Biochemist: The target is a Dam-replacing protein HTH domain-containing protein from an Actinomycetes bacterium, possibly just one domain of it.

Its sequence is: MPVTSPREAVLAVLGDAGEPIHWTVIQDRALRAGYLDPFEEPDVRGTVLRALRALVAEGLVVKTETGVYALA

The starting nanobody, numbered sequentially along its chain, is: QVKLEESGGGSVQAGGSLRLSCAASGHIYSINMMGWFRQVPGKEREGVARILVPSGLIWYADSVRDRFTISQDNAKNTVYLQMNSLKLEDTAIYYCTLVDGDPDDEDNALQVWGQGTQVTVSS

Co-folded model of the target and the binder:
């Protein structure tokens, strides 16, 4: 799979999950799927969390509890 | 604060080997990823090798695959880069980097870079 933007990576993982999952699982799945390249994103944790924060602010993702996110 | 101590750099002839070490110390929460980037003056920094902690998933740049090996000692919060069959183009400043953070505190992302260590490969 080609590398995607952090926003697209997070949305793809959440779409595939179909349920709320922890951001660390989102990160691990995005990395394993090749959606994120850790050479392009040296701060992988920060990149995933910033993308999640932006998506929550846009109403596309919801935070269901501490660290846990789902598609809206 | 988290501090990175890099060692193992220096000069070597082409075909030789070096082993880099990077030890993390200080207020470590939960190390997420460690690894190495390098930079040749006048060029952009490029990735060399990274390891996801603790799972051990590893990435290598194509230019170093099969010659370099990253490994970890989680008990010491240390990663190593074994560099074999060194080439002139491996000459660079090598930077260790670490991503750390409390998984329950999403607003606190910590990425740290080492000061860099020179690796010089001569013919």
């Amino acid at each position: 799979m080609p590398v995607t933007s952090p926003r697209e990576a997070v949305l793809a993982v959440l779409g595939d999950a179909g349920e709320p999952i922890h951001w660390t699982v989102i990160q691990d799945r995005a990395l394993r799927a090749g959606y994120l390249d850790p050479f392009e994103e040296p701060d992988v944790r920060g990149t995933v969390l910033r993308a999640l924060r932006a998506l929550v602010a846009e109403g596309l993702v919801v935070k269901t509890e501490t660290g846990v996110y789902a598609l809206a | 604060q988290v501090k990175l101590e890099e060692s193992g750099g220096g000069s070597v002839q082409a075909g030789g080997s070096l082993r880099l070490s990077c030890a993390a110390s200080g207020h470590i929460y939960s190390i997420n990823m460690m690894g190495w980037f390098r930079q040749v003056p006048g060029k952009e920094r490029e990735g060399v090798a990274r390891i996801l902690v603790p799972s051990g998933l590893i990435w290598y740049a194509d230019s170093v695959r099969d010659r370099f090996t990253i490994s970890q000692d989680n008990a010491k919060n240390t990663v190593y880069l074994q560099m074999n069959s060194l080439k002139l183009e491996d000459t660079a400043i090598y930077y260790c980097t670490l991503v750390d953070g409390d998984p329950d505190d999403e607003d606190n992302a910590l990425q740290v870079w080492g000061q860099g260590t020179q690796v010089t490969v001569s013919s």

Where is the site?

Structural biologist: It spans the target's helical residues Trp23, Gln27 and Arg45, the loop around Pro38 and Pro42, and a patch formed by Lys63, Gly67 and Tyr69. All structures and outcomes here are computed predictions, untested by experiment. Each variant is compared with the baseline, the best design so far.

Biochemist: Take Asp105→Gly and Glu106→Thr in CDR3. Asp105's backbone hydrogen-bonds to target Arg45, while Glu106 engages target Lys63, Gly67 and Tyr69. Does predicted binding rise, fall or hold?

Structural biologist: It falls. Both replacements only graze the target, and losing Glu106's salt bridge and hydrogen bonds probably contributes.

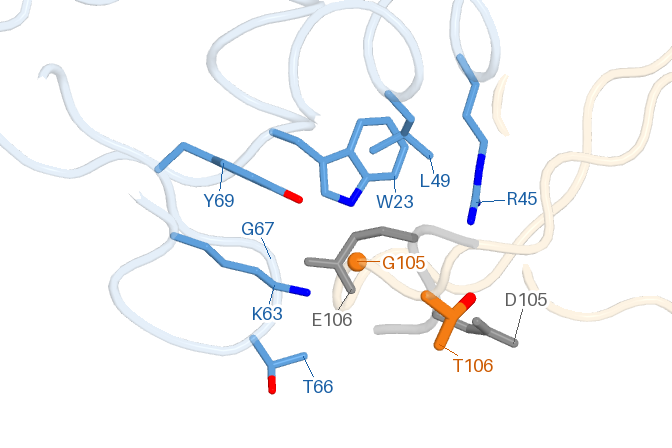
Asp105→Gly and Glu106→Thr near target Arg45 and Lys63, with old side chains gray, new ones orange and target residues blue. These views use one predicted model apiece and draw its polar contacts as dashes; some don't hold up in repeat predictions, and the text doesn't count them.

Biochemist: Do Pro54→Arg in CDR2 and Val99→Asp in CDR3 weaken binding? Pro54 has no stable contact, and Val99 rests against target Arg45.

Structural biologist: No, they strengthen predicted binding and enter the baseline. Arg54 skims the target, while Asp99 hydrogen-bonds to target Arg45's backbone, perhaps outweighing repulsion from target Asp43.

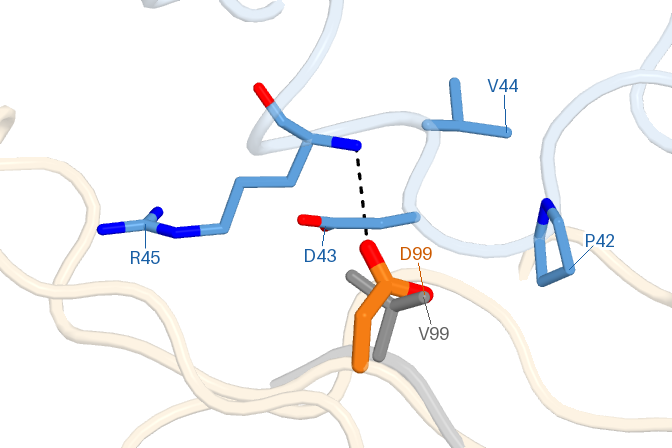
Val99→Asp beside target Asp43 and Arg45.

Biochemist: Do Asn32→Thr in CDR1 and Ala109→Trp in CDR3 improve affinity? Asn32 hydrogen-bonds to target Gln27, and Ala109 touches target Arg45.

Structural biologist: No, predicted affinity is poorer. Trp109 adds contact with target Gly46, but binder positions 32 and 99 lose their hydrogen bonds, a plausible cost.

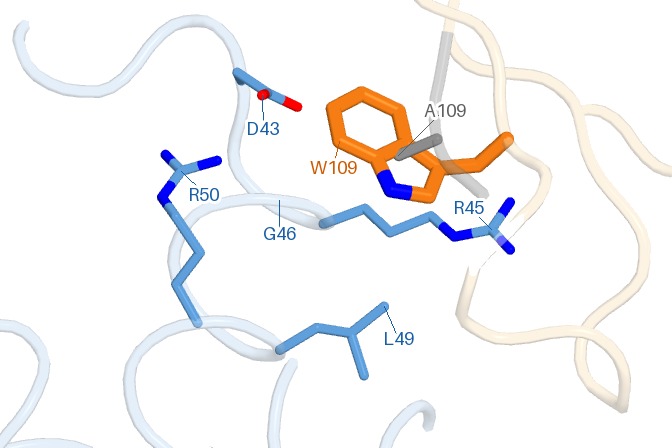
Ala109→Trp beside target Arg45 and Gly46.

Biochemist: Consider Leu52→Tyr in CDR2 with Glu106→Asp. Leu52 brushes target Gln27, Asp28 and Leu31, and Glu106 holds the target's Lys63 patch. Is binding raised, lowered or preserved?

Structural biologist: It is roughly preserved in the prediction, so the baseline stays. Asp106 keeps the polar contacts. Tyr52 hydrogen-bonds to target Gln27 and Asp28, without evident net benefit.

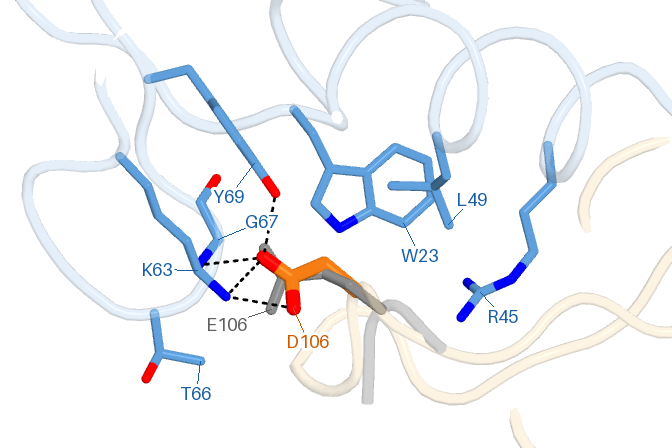
Glu106→Asp near target Lys63 and Tyr69.

Biochemist: Do Arg54→Pro, Asp99→Val and Gln111→Asp weaken binding? Arg54 grazes the target, Asp99 bonds to target Arg45, and CDR3's Gln111 contacts target Pro42 and Asp43.

Structural biologist: Yes, predicted binding weakens. Val99 loses the hydrogen bond, and Asp111 puts negative charge beside target Asp43. Either could hurt.

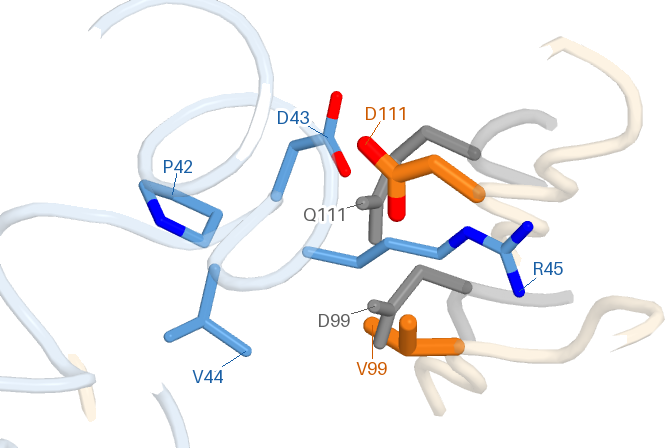
Gln111→Asp and Asp99→Val near target Asp43 and Arg45.

Biochemist: Do Leu57→Ile in CDR2, with Pro103→Tyr and Asp107→Val in CDR3, improve affinity? The originals contact target Arg32, Trp23 and Arg53, respectively.

Structural biologist: Yes, predicted affinity is better, and all three carry forward. Tyr103 lies against target His22 and Thr24, though Val107 gives up a salt bridge. Binder Asp105 takes over from Glu106 at target Lys63. The added packing or this rearrangement may explain the gain.

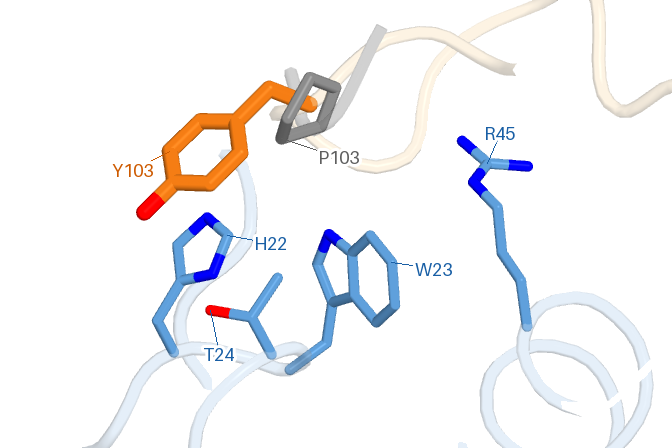
Pro103→Tyr beside target His22, Trp23 and Thr24.

Biochemist: What do Gly101→Arg, Tyr103→Phe and Asp105→Leu do to binding? Gly101 grazes target Arg45, Tyr103 covers target His22, and Asp105 pairs with target Lys63.

Structural biologist: They lower predicted binding sharply. Arg101 reaches target Trp23, and Phe103 keeps its packing but loses a backbone bond. Leu105 cannot replace the carboxylate's polar contacts, probably a major loss.

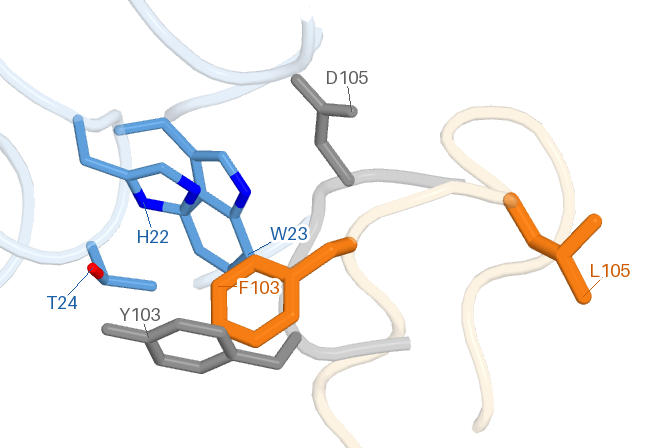
Asp105→Leu and Tyr103→Phe with target His22, Trp23 and Thr24, the old binder overlaid on the new pose.

Biochemist: Do Asn32→Val, Leu52→Tyr and Gly101→Asp weaken binding? Asn32 bonds to target Gln27, Leu52 meets target Asp28 and Leu31, and Gly101 skims target Arg45.

Structural biologist: Yes, greatly, in the prediction. Tyr52 bonds to target Gln27 and Asp101 pairs with target Arg45, but these gains apparently cannot offset losing Asn32's hydrogen bond and some packing elsewhere.

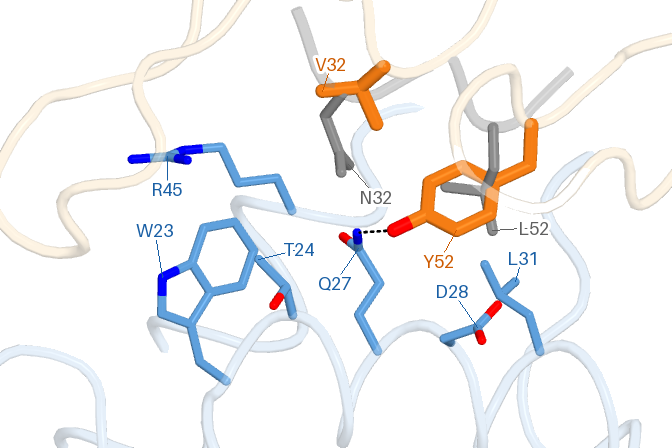
Leu52→Tyr and Asn32→Val near target Gln27 and Asp28.

Biochemist: Do Tyr29→Ser in CDR1, with Asp100→Leu and Asn108→Asp in CDR3, improve affinity? None of the originals makes a lasting contact.

Structural biologist: Yes, predicted affinity improves, making this the baseline. The new residues hardly touch the target, so their contacts don't explain it. The effect may be indirect: binder Asp99 gains a bond to target Val44's backbone, and binder Glu106 regains target Lys63.

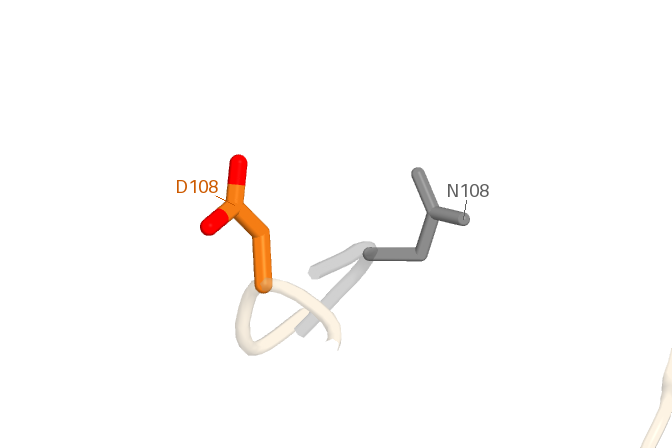
Asn108→Asp, with no target residue close enough to draw.

Biochemist: Do Arg54→Tyr, Tyr103→Leu and Asp105→Ala raise, lower or preserve binding? Arg54 now pairs with target Asp28, Tyr103 covers target His22 and Thr24, and Asp105 bonds to target Lys63, Gly67 and Tyr69.

Structural biologist: They lower predicted binding substantially. Tyr54 finds hydrogen bonds and binder Glu106 partly substitutes for Asp105, but two salt bridges and Tyr103's packing disappear, probably outweighing that.

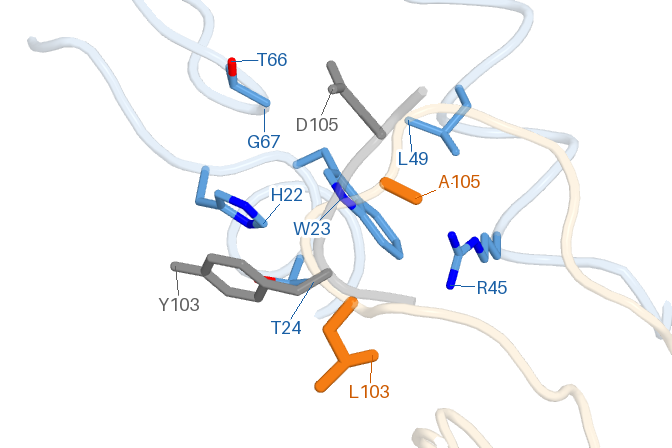
Asp105→Ala and Tyr103→Leu near target His22, Trp23 and Gly67.

Biochemist: Do Asp102→Lys and Asp105→Glu weaken binding? Asp102's backbone bonds to target Arg45, and Asp105 occupies the target's Lys63 patch.

Structural biologist: Yes, predicted binding is far weaker. Glu105 retains the patch, but Lys102 loses contact and binder Tyr103 loses backbone bonds to target His22 and Trp23, suggesting a shifted loop.

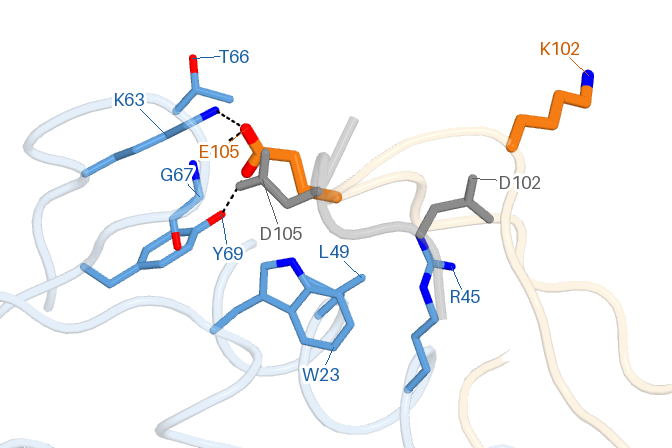
Asp105→Glu and Asp102→Lys near target Arg45 and Lys63.

Biochemist: Do Ile57→Arg, Asp99→Glu and Glu106→Asp improve affinity? The originals contact target Arg32, the Val44–Arg45 backbone and Lys63, respectively.

Structural biologist: No, predicted affinity is much poorer, although Glu99 adds contacts. The shorter Asp106 loses the salt bridge and Arg57 sits against positively charged target Arg32, both possible penalties.

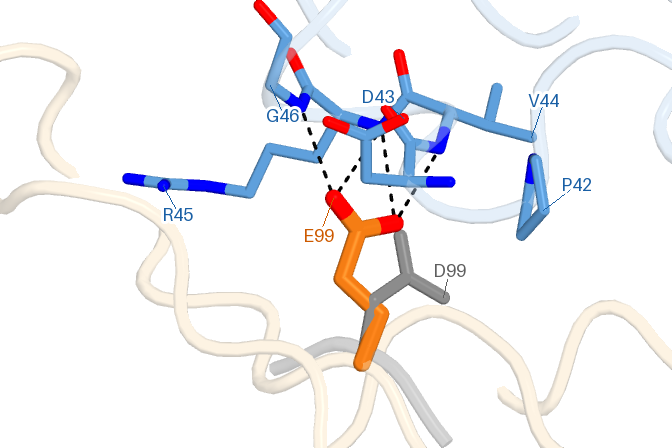
Asp99→Glu beside target Val44, Arg45 and Gly46.

Biochemist: How does binding respond to Trp59→Tyr and Tyr103→Ser? CDR2's Trp59 lies against target Leu31, Pro38 and Phe39, and Tyr103 against target His22 and Thr24.

Structural biologist: Predicted binding drops steeply. Tyr59 keeps the same partners, whereas little Ser103 loses the ring's packing, making it the likelier cause.

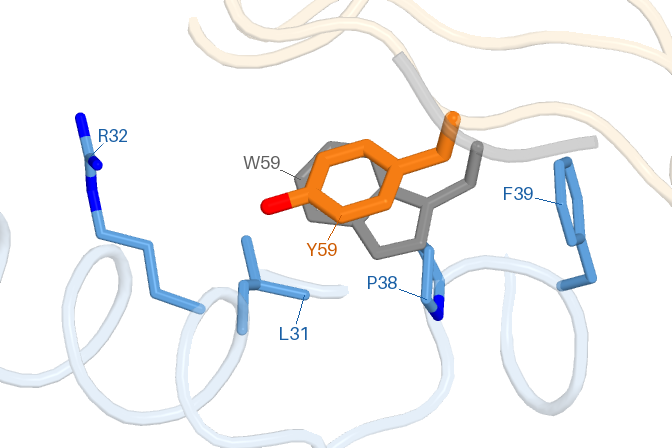
Trp59→Tyr beside target Leu31, Pro38 and Phe39.

Biochemist: Do Asn32→Asp, Ile57→Leu and Leu100→Ser weaken binding? The originals bond to target Gln27, touch target Arg32 and graze target Arg45, respectively.

Structural biologist: Yes, the predicted loss is large. The first two contacts persist and Ser100's backbone bonds to target Arg45, but binder Asp99 loses both hydrogen bonds, which may matter more.

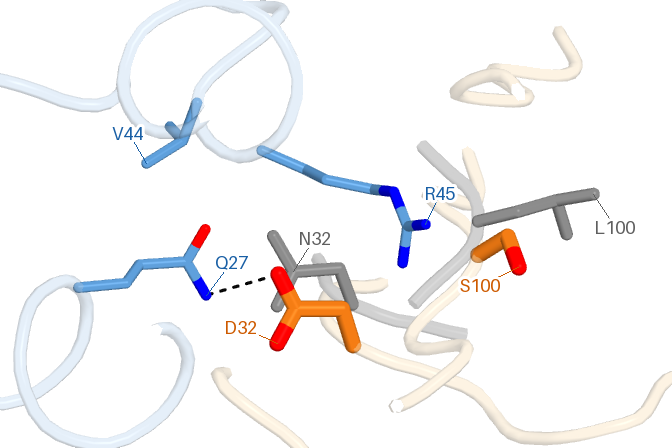
Asn32→Asp and Leu100→Ser near target Gln27 and Arg45.

Biochemist: Do Leu52→Ala, Ser55→Pro and Asp105→Leu improve affinity? The two CDR2 residues touch the target only lightly, while Asp105 holds its Lys63 patch.

Structural biologist: No, predicted affinity is far poorer. Pro55 meets target Asp28, but Leu105 leaves the patch and binder Tyr103 loses its backbone bonds, suggesting that Asp105 helps position CDR3.

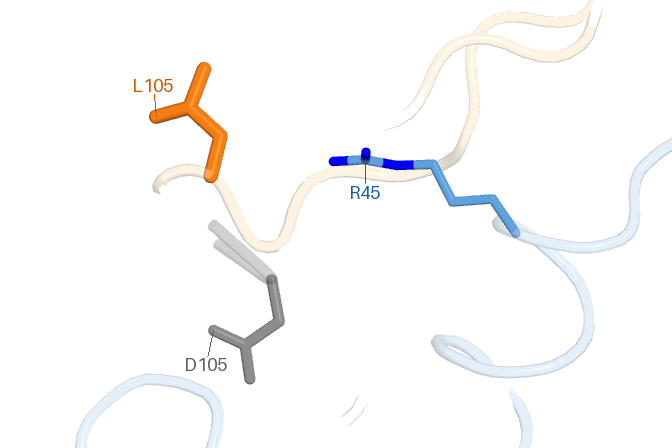
Asp105→Leu near target Arg45, the old binder overlaid on the new pose.

Biochemist: Take Asn32→Asp, Arg50→Gly and Glu106→Phe. Asn32 bonds to target Gln27, CDR2's Arg50 to the backbone of target Pro38 and Pro42, and Glu106 to target Lys63. Does binding rise, fall or hold?

Structural biologist: Predicted binding falls heavily. No reliable pose emerges, so new contacts cannot be assigned. Removing binder Arg50's extensive contacts is one plausible cause.

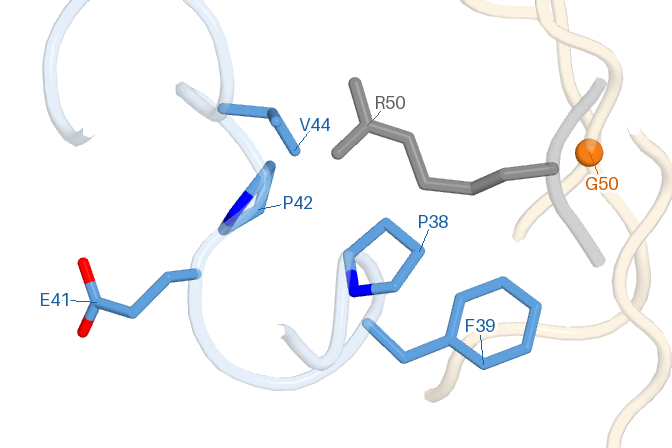
Arg50→Gly with target Pro38, Phe39 and Pro42.

Biochemist: Do Asn32→Tyr, Ser55→Leu and Tyr103→Phe weaken binding? The originals bond to target Gln27, brush target Arg32 and cover target His22, respectively.

Structural biologist: Yes, predicted binding weakens markedly. Tyr32 and Leu55 reach target Asp28, but Phe103 disengages and binder Asp99 loses its hydrogen bonds. The added bulk may displace the binder.

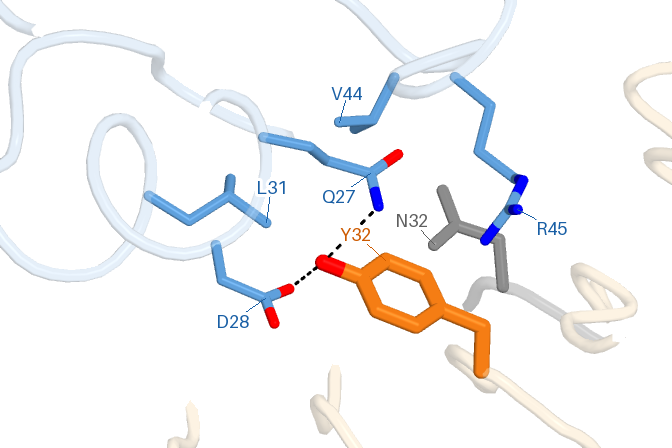
Asn32→Tyr beside target Gln27, Asp28 and Leu31.

Biochemist: Do Asn32→Asp and Asp108→Ser improve affinity? Asn32 bonds to target Gln27, and Asp108 skims target Arg45.

Structural biologist: No, predicted affinity is much poorer. Both replacements make only glancing contacts, and binder Met33 and Phe37 lose packing, suggesting a wider shift.

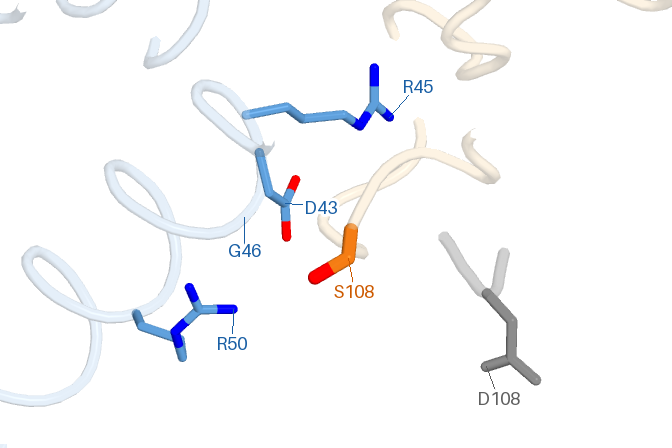
Asp108→Ser near target Asp43 and Arg45, the old binder overlaid on the new pose.

Biochemist: Do Arg54→Pro, Tyr103→Pro and Gln111→Asp raise, lower or preserve binding? The originals' partners include target Asp28, His22 and Asp43, respectively.

Structural biologist: They lower predicted binding greatly. Pro54 loses the salt bridge, Pro103 keeps backbone bonds but loses packing, and Asp111 faces a like charge. All three may contribute.

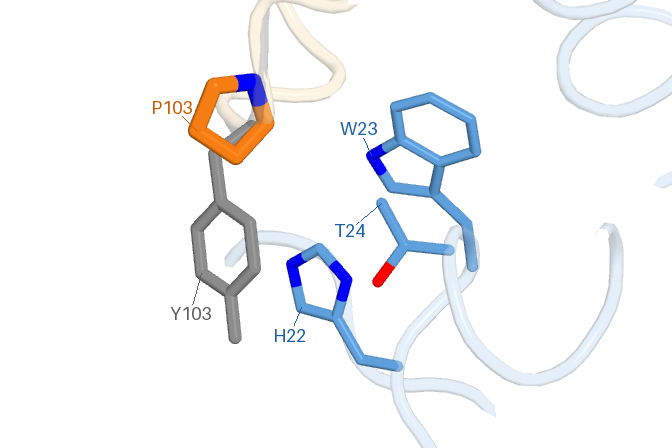
Tyr103→Pro beside target His22, Trp23 and Thr24.

Biochemist: Which design is best overall?

Structural biologist: The one carrying Tyr29→Ser, Pro54→Arg, Leu57→Ile, Val99→Asp, Asp100→Leu, Pro103→Tyr, Asp107→Val and Asn108→Asp. It is predicted to bind far better than the start, with a confidently modelled interface.

Its sequence is: QVKLEESGGGSVQAGGSLRLSCAASGHISSINMMGWFRQVPGKEREGVARILVRSGIIWYADSVRDRFTISQDNAKNTVYLQMNSLKLEDTAIYYCTLDLGDYDDEVDALQVWGQGTQVTVSS

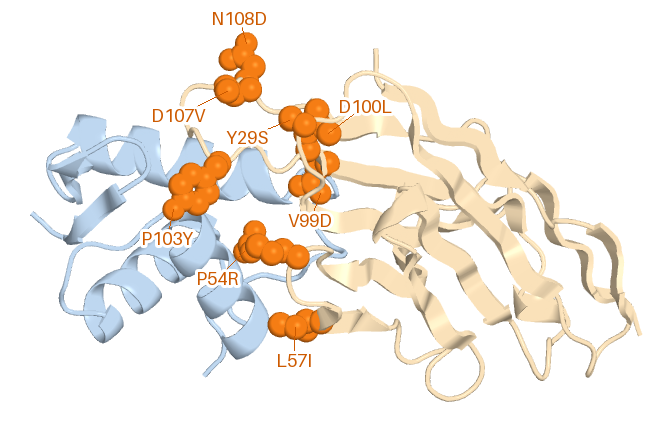
The final complex, with the target pale blue, the binder pale orange and side chains that differ from the start as orange spheres.

Biochemist: What does this target want from a binder?

Structural biologist: The mutations come in groups, so individual roles are inferred. The predictions favor acidic Asp105 and Glu106 at target Lys63, Tyr103's ring against target His22 and Thr24, and Asp99 bonding to the target's Val44–Arg45 backbone. They also favor neutral, polar Asn32 at target Gln27 and positive Arg54 at target Asp28. Binder Met33, Phe37, Arg50, Trp59 and Trp113 supply large side chains around the target's Pro38–Pro42 loop, though most are never varied.

They disfavor removing the binder's carboxylate at 105, replacing Asn32 or Tyr103, and putting an acid at 111 beside target Asp43. Extra contacts elsewhere seldom appear to compensate for disturbing the CDR3 network.